The starting design is a 69-residue minibinder whose two helices lie against a largely helical patch of FliS, a flagellar secretion chaperone from Pseudomonadota. The structures described here are predictions, and every statement about binding is inferred from them rather than measured.

Target sequence: MTGYQSYQGNQIEGAGPLGLILLTYDALYKSLGRAKLSIENSDYYSEAEHTGRALEAVIELTTSLNMDAGGEVARNLANLYSYMTTRLTENMCQQSTDGIDEVMQLVATLREGWESLNQNQQKKSVSQPSQPRSHSQLQTASLAYAA

Starting design: SEIERLREKIAEKAEEIAELLNELMDIYMRESDDDDDDDAEEEAEEVKRRLNRAMEELKELKRELAEQL

Folding the sequences together gives this model.
Amino acid sequence: MTGYQSYQGNQIEGAGPLGLILLTYDALYKSLGRAKLSIENSDYYSEAEHTGRALEAVIELTTSLNMDAGGEVARNLANLYSYMTTRLTENMCQQSTDGIDEVMQLVATLREGWESLNQNQQKKSVSQPSQPRSHSQLQTASLAYAA
Amino acid sequence: SEIERLREKIAEKAEEIAELLNELMDIYMRESDDDDDDDAEEEAEEVKRRLNRAMEELKELKRELAEQL
């Protein structure tokens, strides 16, 4: 009776790209955790393997950016991803978790932002705005990964 | 010593990897509205092949170092 009316709203809420971004962030965080555990076990071969997996995830996040639609936000994300690759590569020579911890914190912070955006788009009727500017930034941020 | 040699080679390989990653990121952040995407994609694939090889070499060097420890 009403199936054809709901499709536009659901498509606008972006069920695809934000979910995929969150999954990639989870894979990145997990790889970093495994690299950290490898260092704690003095297994630097496995640390390099898991760091390599993390680097692949960062590259995927970068290549998925829409620089035209995302504008300054997409450029800022790309710069942050580039920093992550530099810091992780430096860490592979340091036999320390410091670089991994730093990048894991960045990833967690960014993931909270994407998770908040994803929930906000799903719960439009529930109004608990944390900040007026965060709504505008969230709309702009969603364009960084728009198809 | 062999340990020192391997640590030096690991550092050199990590620097190569960092340079390749920077090169790759520069390609992806390049704003080209023209239809030069085929050239950029080919350039990126070449850099990615070099990156993958350098990463495999880094892992092998780390395995060799572990055998000395």

On the binder's first helix, I17, A18, L21, L24, M25, Y28 and M29 form a mostly nonpolar strip over target L55, I59, T62, T63, A78, S82, T85 and T89. Just beyond it, binder E31 pairs with target R75. On the second helix, binder M55 and L58 rest against target M92, while binder K59, K62 and R63 face the target stretch from Y44 to E49. All edits are to the binder, and each step is applied to the running best, initially this design.

Step 1 is K59I, in the second helix, where the lysine lies along target Y45, A48 and E49 and forms a salt bridge with E49. Predicted affinity decreases sharply, and the variant cannot be placed reliably on the target. Isoleucine keeps some hydrocarbon surface but lacks the reach and positive charge that probably suit this acidic spot.

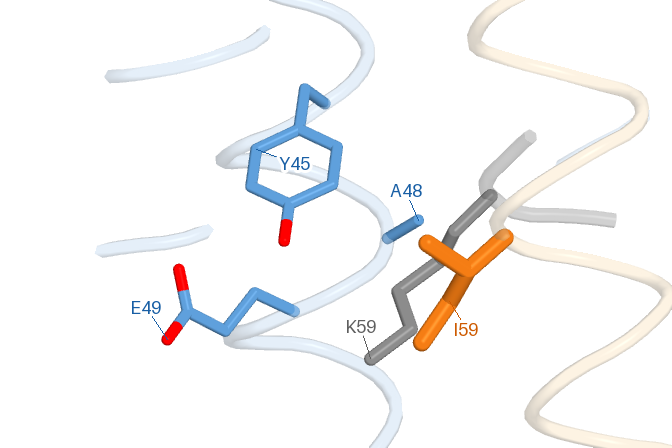
K59I beside target Y45, A48 and E49, with the old side chain in gray, the new one in orange and target residues in blue. Only one of the repeated predictions is pictured each time, with dashes for its possible hydrogen bonds; the text counts only contacts that most of the models share.

Step 2, R7Y/M55Y, replaces a first-helix arginine that grazes target Q95 and the second-helix methionine resting on target M92. Predicted affinity is much lower. No dependable binding arrangement emerges. A rigid ring may fit poorly where the flexible methionine sat, but this step cannot separate the two edits.

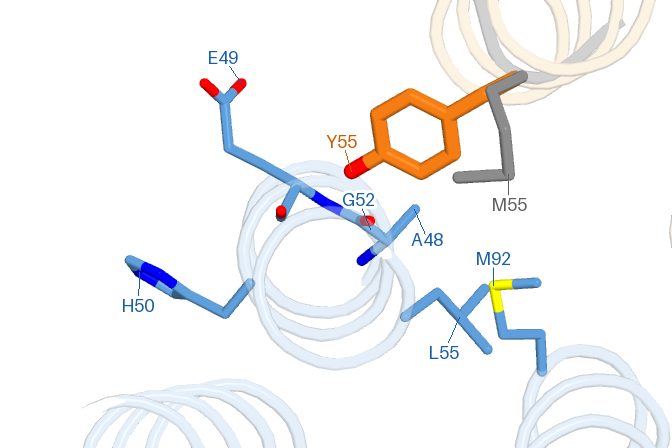
M55Y overlaid on the earlier design's pose, among target A48, E49, H50, G52, L55 and M92.

In step 3, A11M/L51F, the first-helix alanine only brushes target C93, and the second-helix leucine is similarly marginal against target I59. Predicted affinity increases, and the variant becomes the running best. Binder M11 still makes little contact with target C93, but F51 settles against target L55, and binder K62 gains contact with target M92. Fuller nonpolar packing by the ring is a plausible explanation, although neither edit is tested alone.

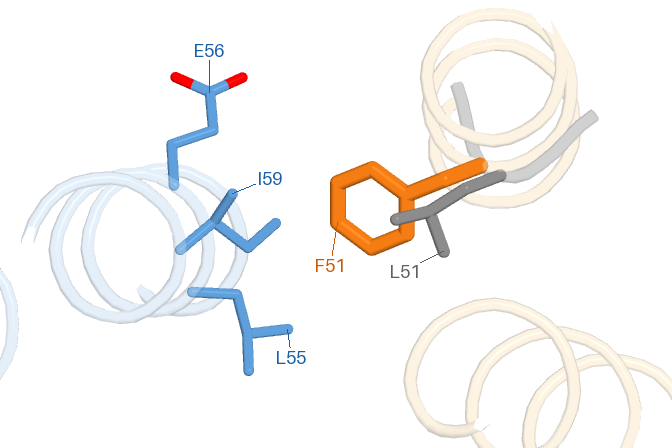
L51F with target L55, E56 and I59.

Step 4, M55V, shortens the binder side chain that meets target M92. The result is a large decrease in predicted affinity. The valine merely skims target A48 and G52, and binder K62 also loses its side-chain packing with target M92. A short, branched residue apparently cannot span the distance that methionine covers.

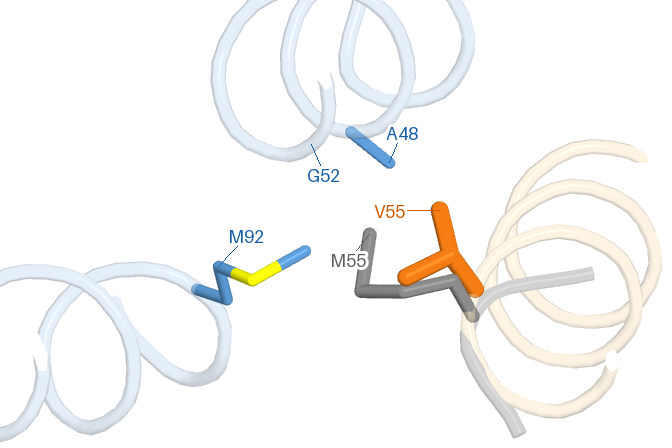
M55V with target A48, G52 and M92.

Step 5 makes A14L in the first helix, where the alanine is in light contact with target T89 and C93. Predicted affinity is lower. The leucine does reach target M92 and C93, and binder F51 picks up target I59. However, binder I17 leaves target T89, and binder K62 loses both its salt bridge to target E47 and its hydrogen bond to the target M92 backbone. The added bulk seems to shift the binder, trading established interactions for less useful ones.

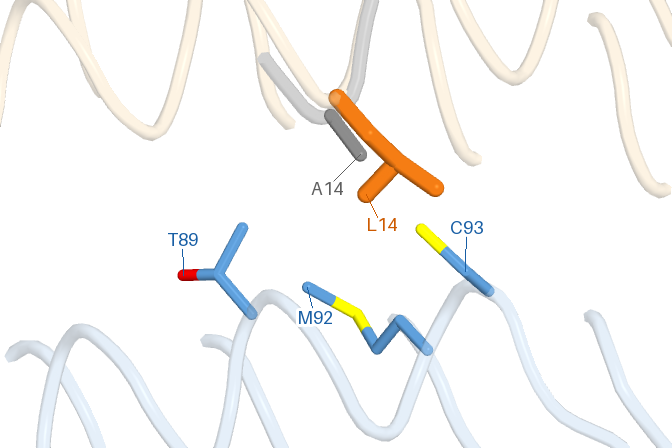
A14L with target T89, M92 and C93.

Step 6 is L58F/K62L, both in the second helix. The leucine contacts target M92, while the lysine lies against target Y44, A48 and M92, pairs with E47 and hydrogen-bonds to the M92 backbone. Predicted affinity decreases steeply, leaving the binder's position uncertain. Leucine can make neither of the lysine's polar interactions, and phenylalanine may crowd target M92, though the share due to each is unknown.

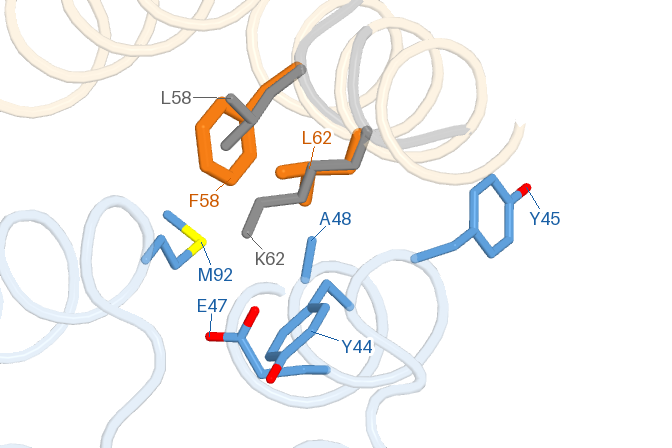
L58F/K62L superimposed on the earlier design's pose, with target Y44, Y45, E47, A48 and M92.

Step 7, M29D, alters the end of the first helix, where methionine covers target A78. Predicted affinity is far lower. The aspartate forms a salt bridge with target R75 but gives up the A78 contact. An exposed ion pair, competing with water, is probably poor compensation for the lost nonpolar packing.

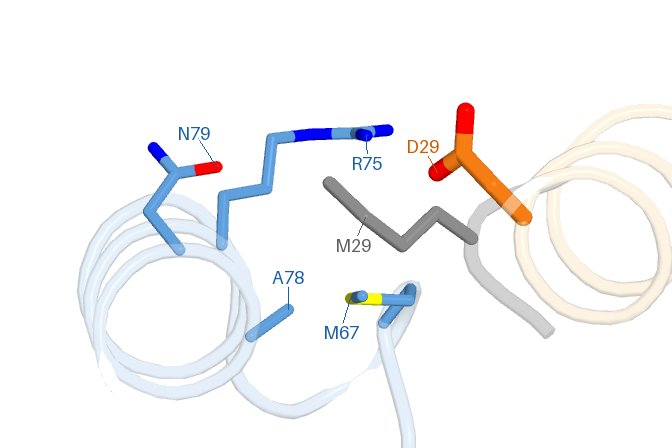
M29D with target M67, R75, A78 and N79.

Step 8 applies M55Y by itself, again replacing the methionine against target M92. A large decrease in predicted affinity follows, and the complex has no well-defined arrangement. This edit could therefore have been enough to account for step 2. Taken with the valine result, it suggests that the site needs a side chain that is long but also slender and flexible.

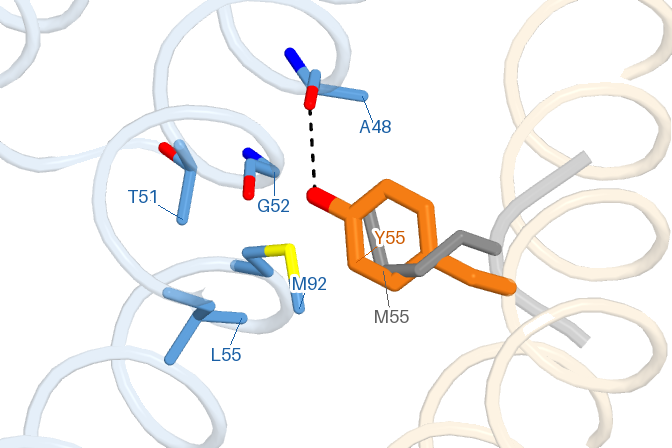
M55Y with target A48, T51, G52, L55 and M92.

Step 9 is M25F, at a first-helix methionine that contacts target T62 in the running best. Predicted affinity is essentially unchanged, and the edit is not kept. The ring touches target T62, S82 and T85, and binder M29 gains target M67. Meanwhile, binder L21 loses target T85, and binder R63 loses its packing and hydrogen bond with target Y45. The gains and losses appear to cancel.

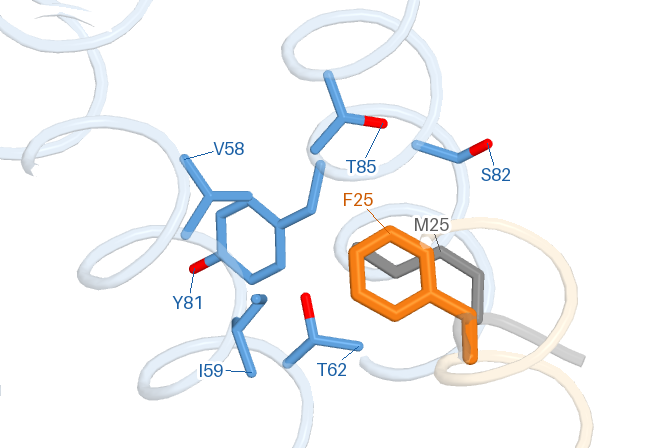
M25F with target V58, I59, T62, Y81, S82 and T85.

In step 10, K62Q replaces only the binder lysine that engages target Y44, E47, A48 and M92. Predicted affinity decreases greatly, and the variant finds no trustworthy placement. Glutamine can donate hydrogen bonds but is shorter and uncharged, so polarity alone seems insufficient. The site likely depends on a positive group that reaches both target E47 and the M92 backbone.

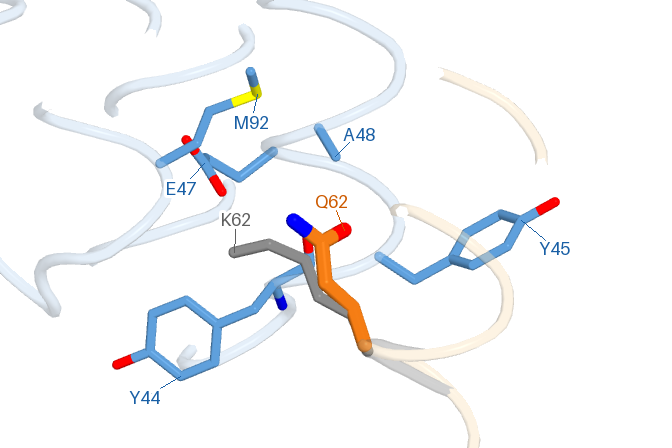
K62Q overlaid on the earlier design's pose, with target Y44, Y45, E47, A48 and M92.

Step 11, M29E, returns to the binder methionine over target A78. Here predicted affinity is much lower. The glutamate holds no persistent contact with the target, and binder R63 loses its interactions with target Y45. Both acidic replacements thus fare badly, with or without a salt bridge, consistent with a preference for nonpolar surface at this position.

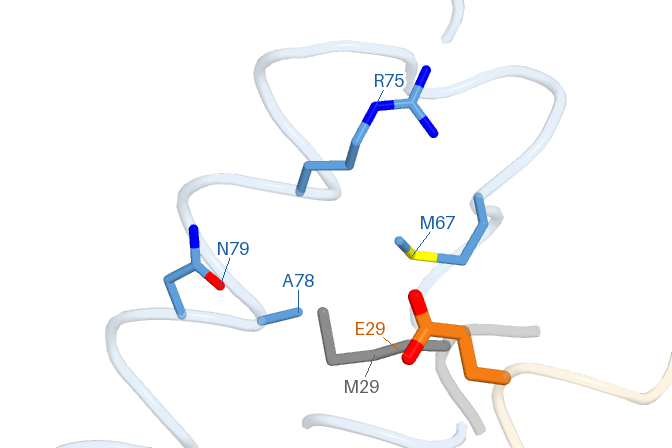
M29E with target M67, R75, A78 and N79.

Step 12 makes R63S in the second helix, where the arginine lies against target Y45 and hydrogen-bonds to it. Predicted affinity decreases. Serine retains contact with that tyrosine but not the hydrogen bond. Elsewhere, binder R7 gains a hydrogen bond to target Q95, binder M29 moves from target A78 to M67, and packing is lost between binder L21 and target T85 and between binder K62 and target M92. The longer arginine may help steady the binder, although these scattered changes obscure the cause.

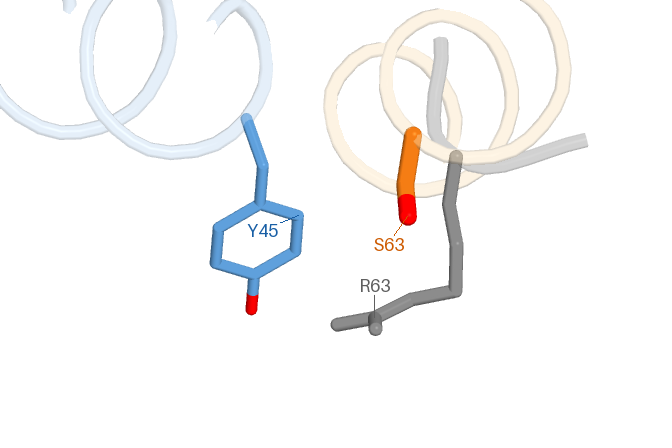
R63S with target Y45.

Step 13, R7A, trims the first-helix arginine that just reaches Q95 in a target loop. Predicted affinity is lower by a wide margin. The alanine has no lasting target contact, and the distant hydrogen bond between binder R63 and target Y45 disappears. These modest changes do not explain so large an effect.

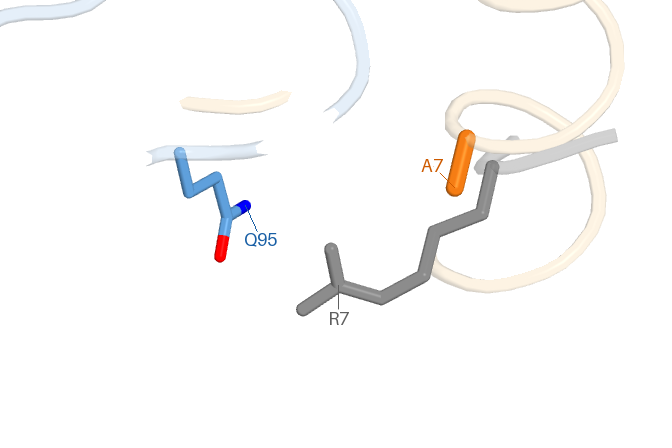
R7A with target Q95.

Step 14 is N52R, at a second-helix asparagine that makes only glancing contact with target E56. Predicted affinity is higher, and N52R joins A11M/L51F in the running best. The arginine forms a salt bridge with target E56, and neighbouring binder F51 extends its packing to target E56 and I59. A long cationic side chain probably helps both by complementing the acid and by seating the adjacent ring more closely.

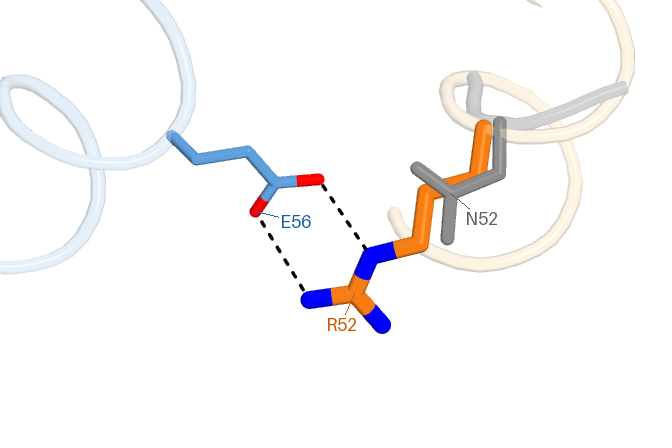
N52R with target E56.

Step 15, K48R/K62D, changes two second-helix lysines. Binder K48 is at the fringe of target I59, whereas K62 contacts target Y44 and A48 and bonds with E47 and the M92 backbone. There is a steep decrease in predicted affinity, and the binding geometry becomes unreliable. Aspartate would bring negative charge near target E47, a likely cause given the K62Q result, though a contribution from K48R cannot be excluded.

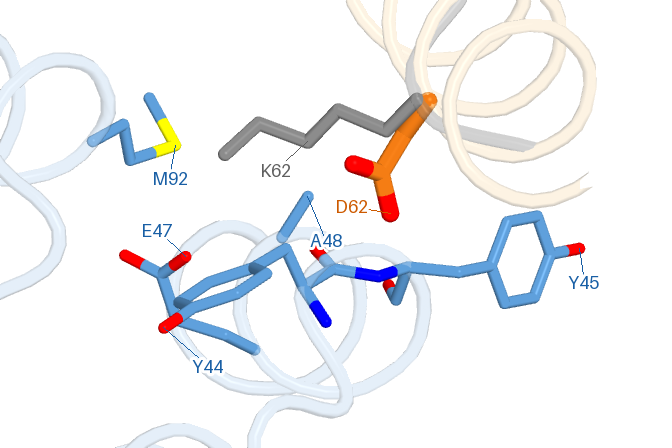
K62D superimposed on the earlier design's pose, with target Y44, Y45, E47, A48 and M92.

Step 16 is R7E/D26S, in the first helix, where the arginine grazes target Q95 and the aspartate has no consistent target partner. Predicted affinity stays about the same, and the edits are not carried forward. Neither new residue engages the target steadily, and binder K59 loses its salt bridge with target E49. Arginine is evidently dispensable at binder position 7 in this combination, leaving the R7A result unexplained and suggesting that the K59 salt bridge is not always essential.

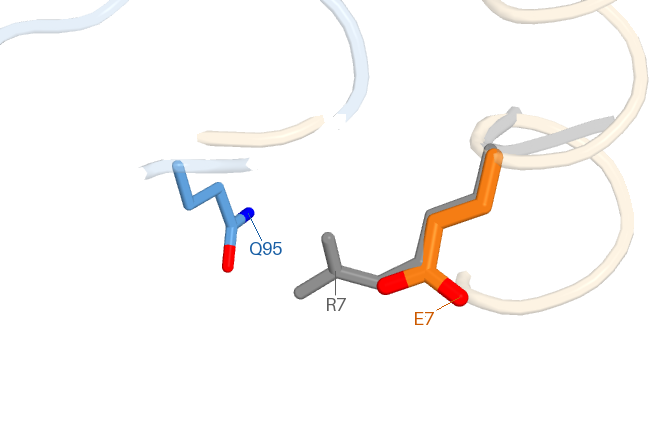
R7E with target Q95.

The best design overall comes from step 14 and carries A11M/L51F/N52R. Its predicted affinity is higher than that of the start, and its interface is modelled with confidence.

Final design: SEIERLREKIMEKAEEIAELLNELMDIYMRESDDDDDDDAEEEAEEVKRRFRRAMEELKELKRELAEQL

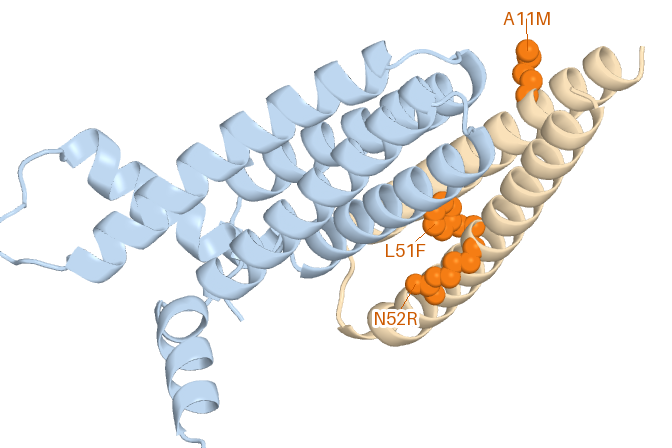
The whole final complex, with the target in pale blue, the binder in pale orange and side chains that differ from the start as orange spheres.

For this target, the predictions favor a nonpolar core flanked by long, positively charged side chains. Binder I17, A18, L21, L24, M25 and Y28 supply the first helix's packing, though among these only M25 is varied, and it tolerates phenylalanine. Binder position 29 favors methionine over acids against target A78. On the second helix, an aromatic residue at 51 appears to suit target L55 and I59, while methionine at 55 meets target M92, alongside L58, better than valine or tyrosine does.

Around that core, the favored pairings are binder R52 with target E56, binder K59 with target Y45 and E49, binder K62 with target E47 and the M92 backbone, and binder R63 with target Y45. The binder's own E56 sits close to target E49, a possible repulsion that remains untested. The predictions argue against removing the positive charge at binder positions 59, 62 or 63, enlarging binder A14 to leucine and, for unclear reasons, placing alanine at binder position 7. New contacts tend to be favored when they add to the existing interface without displacing it.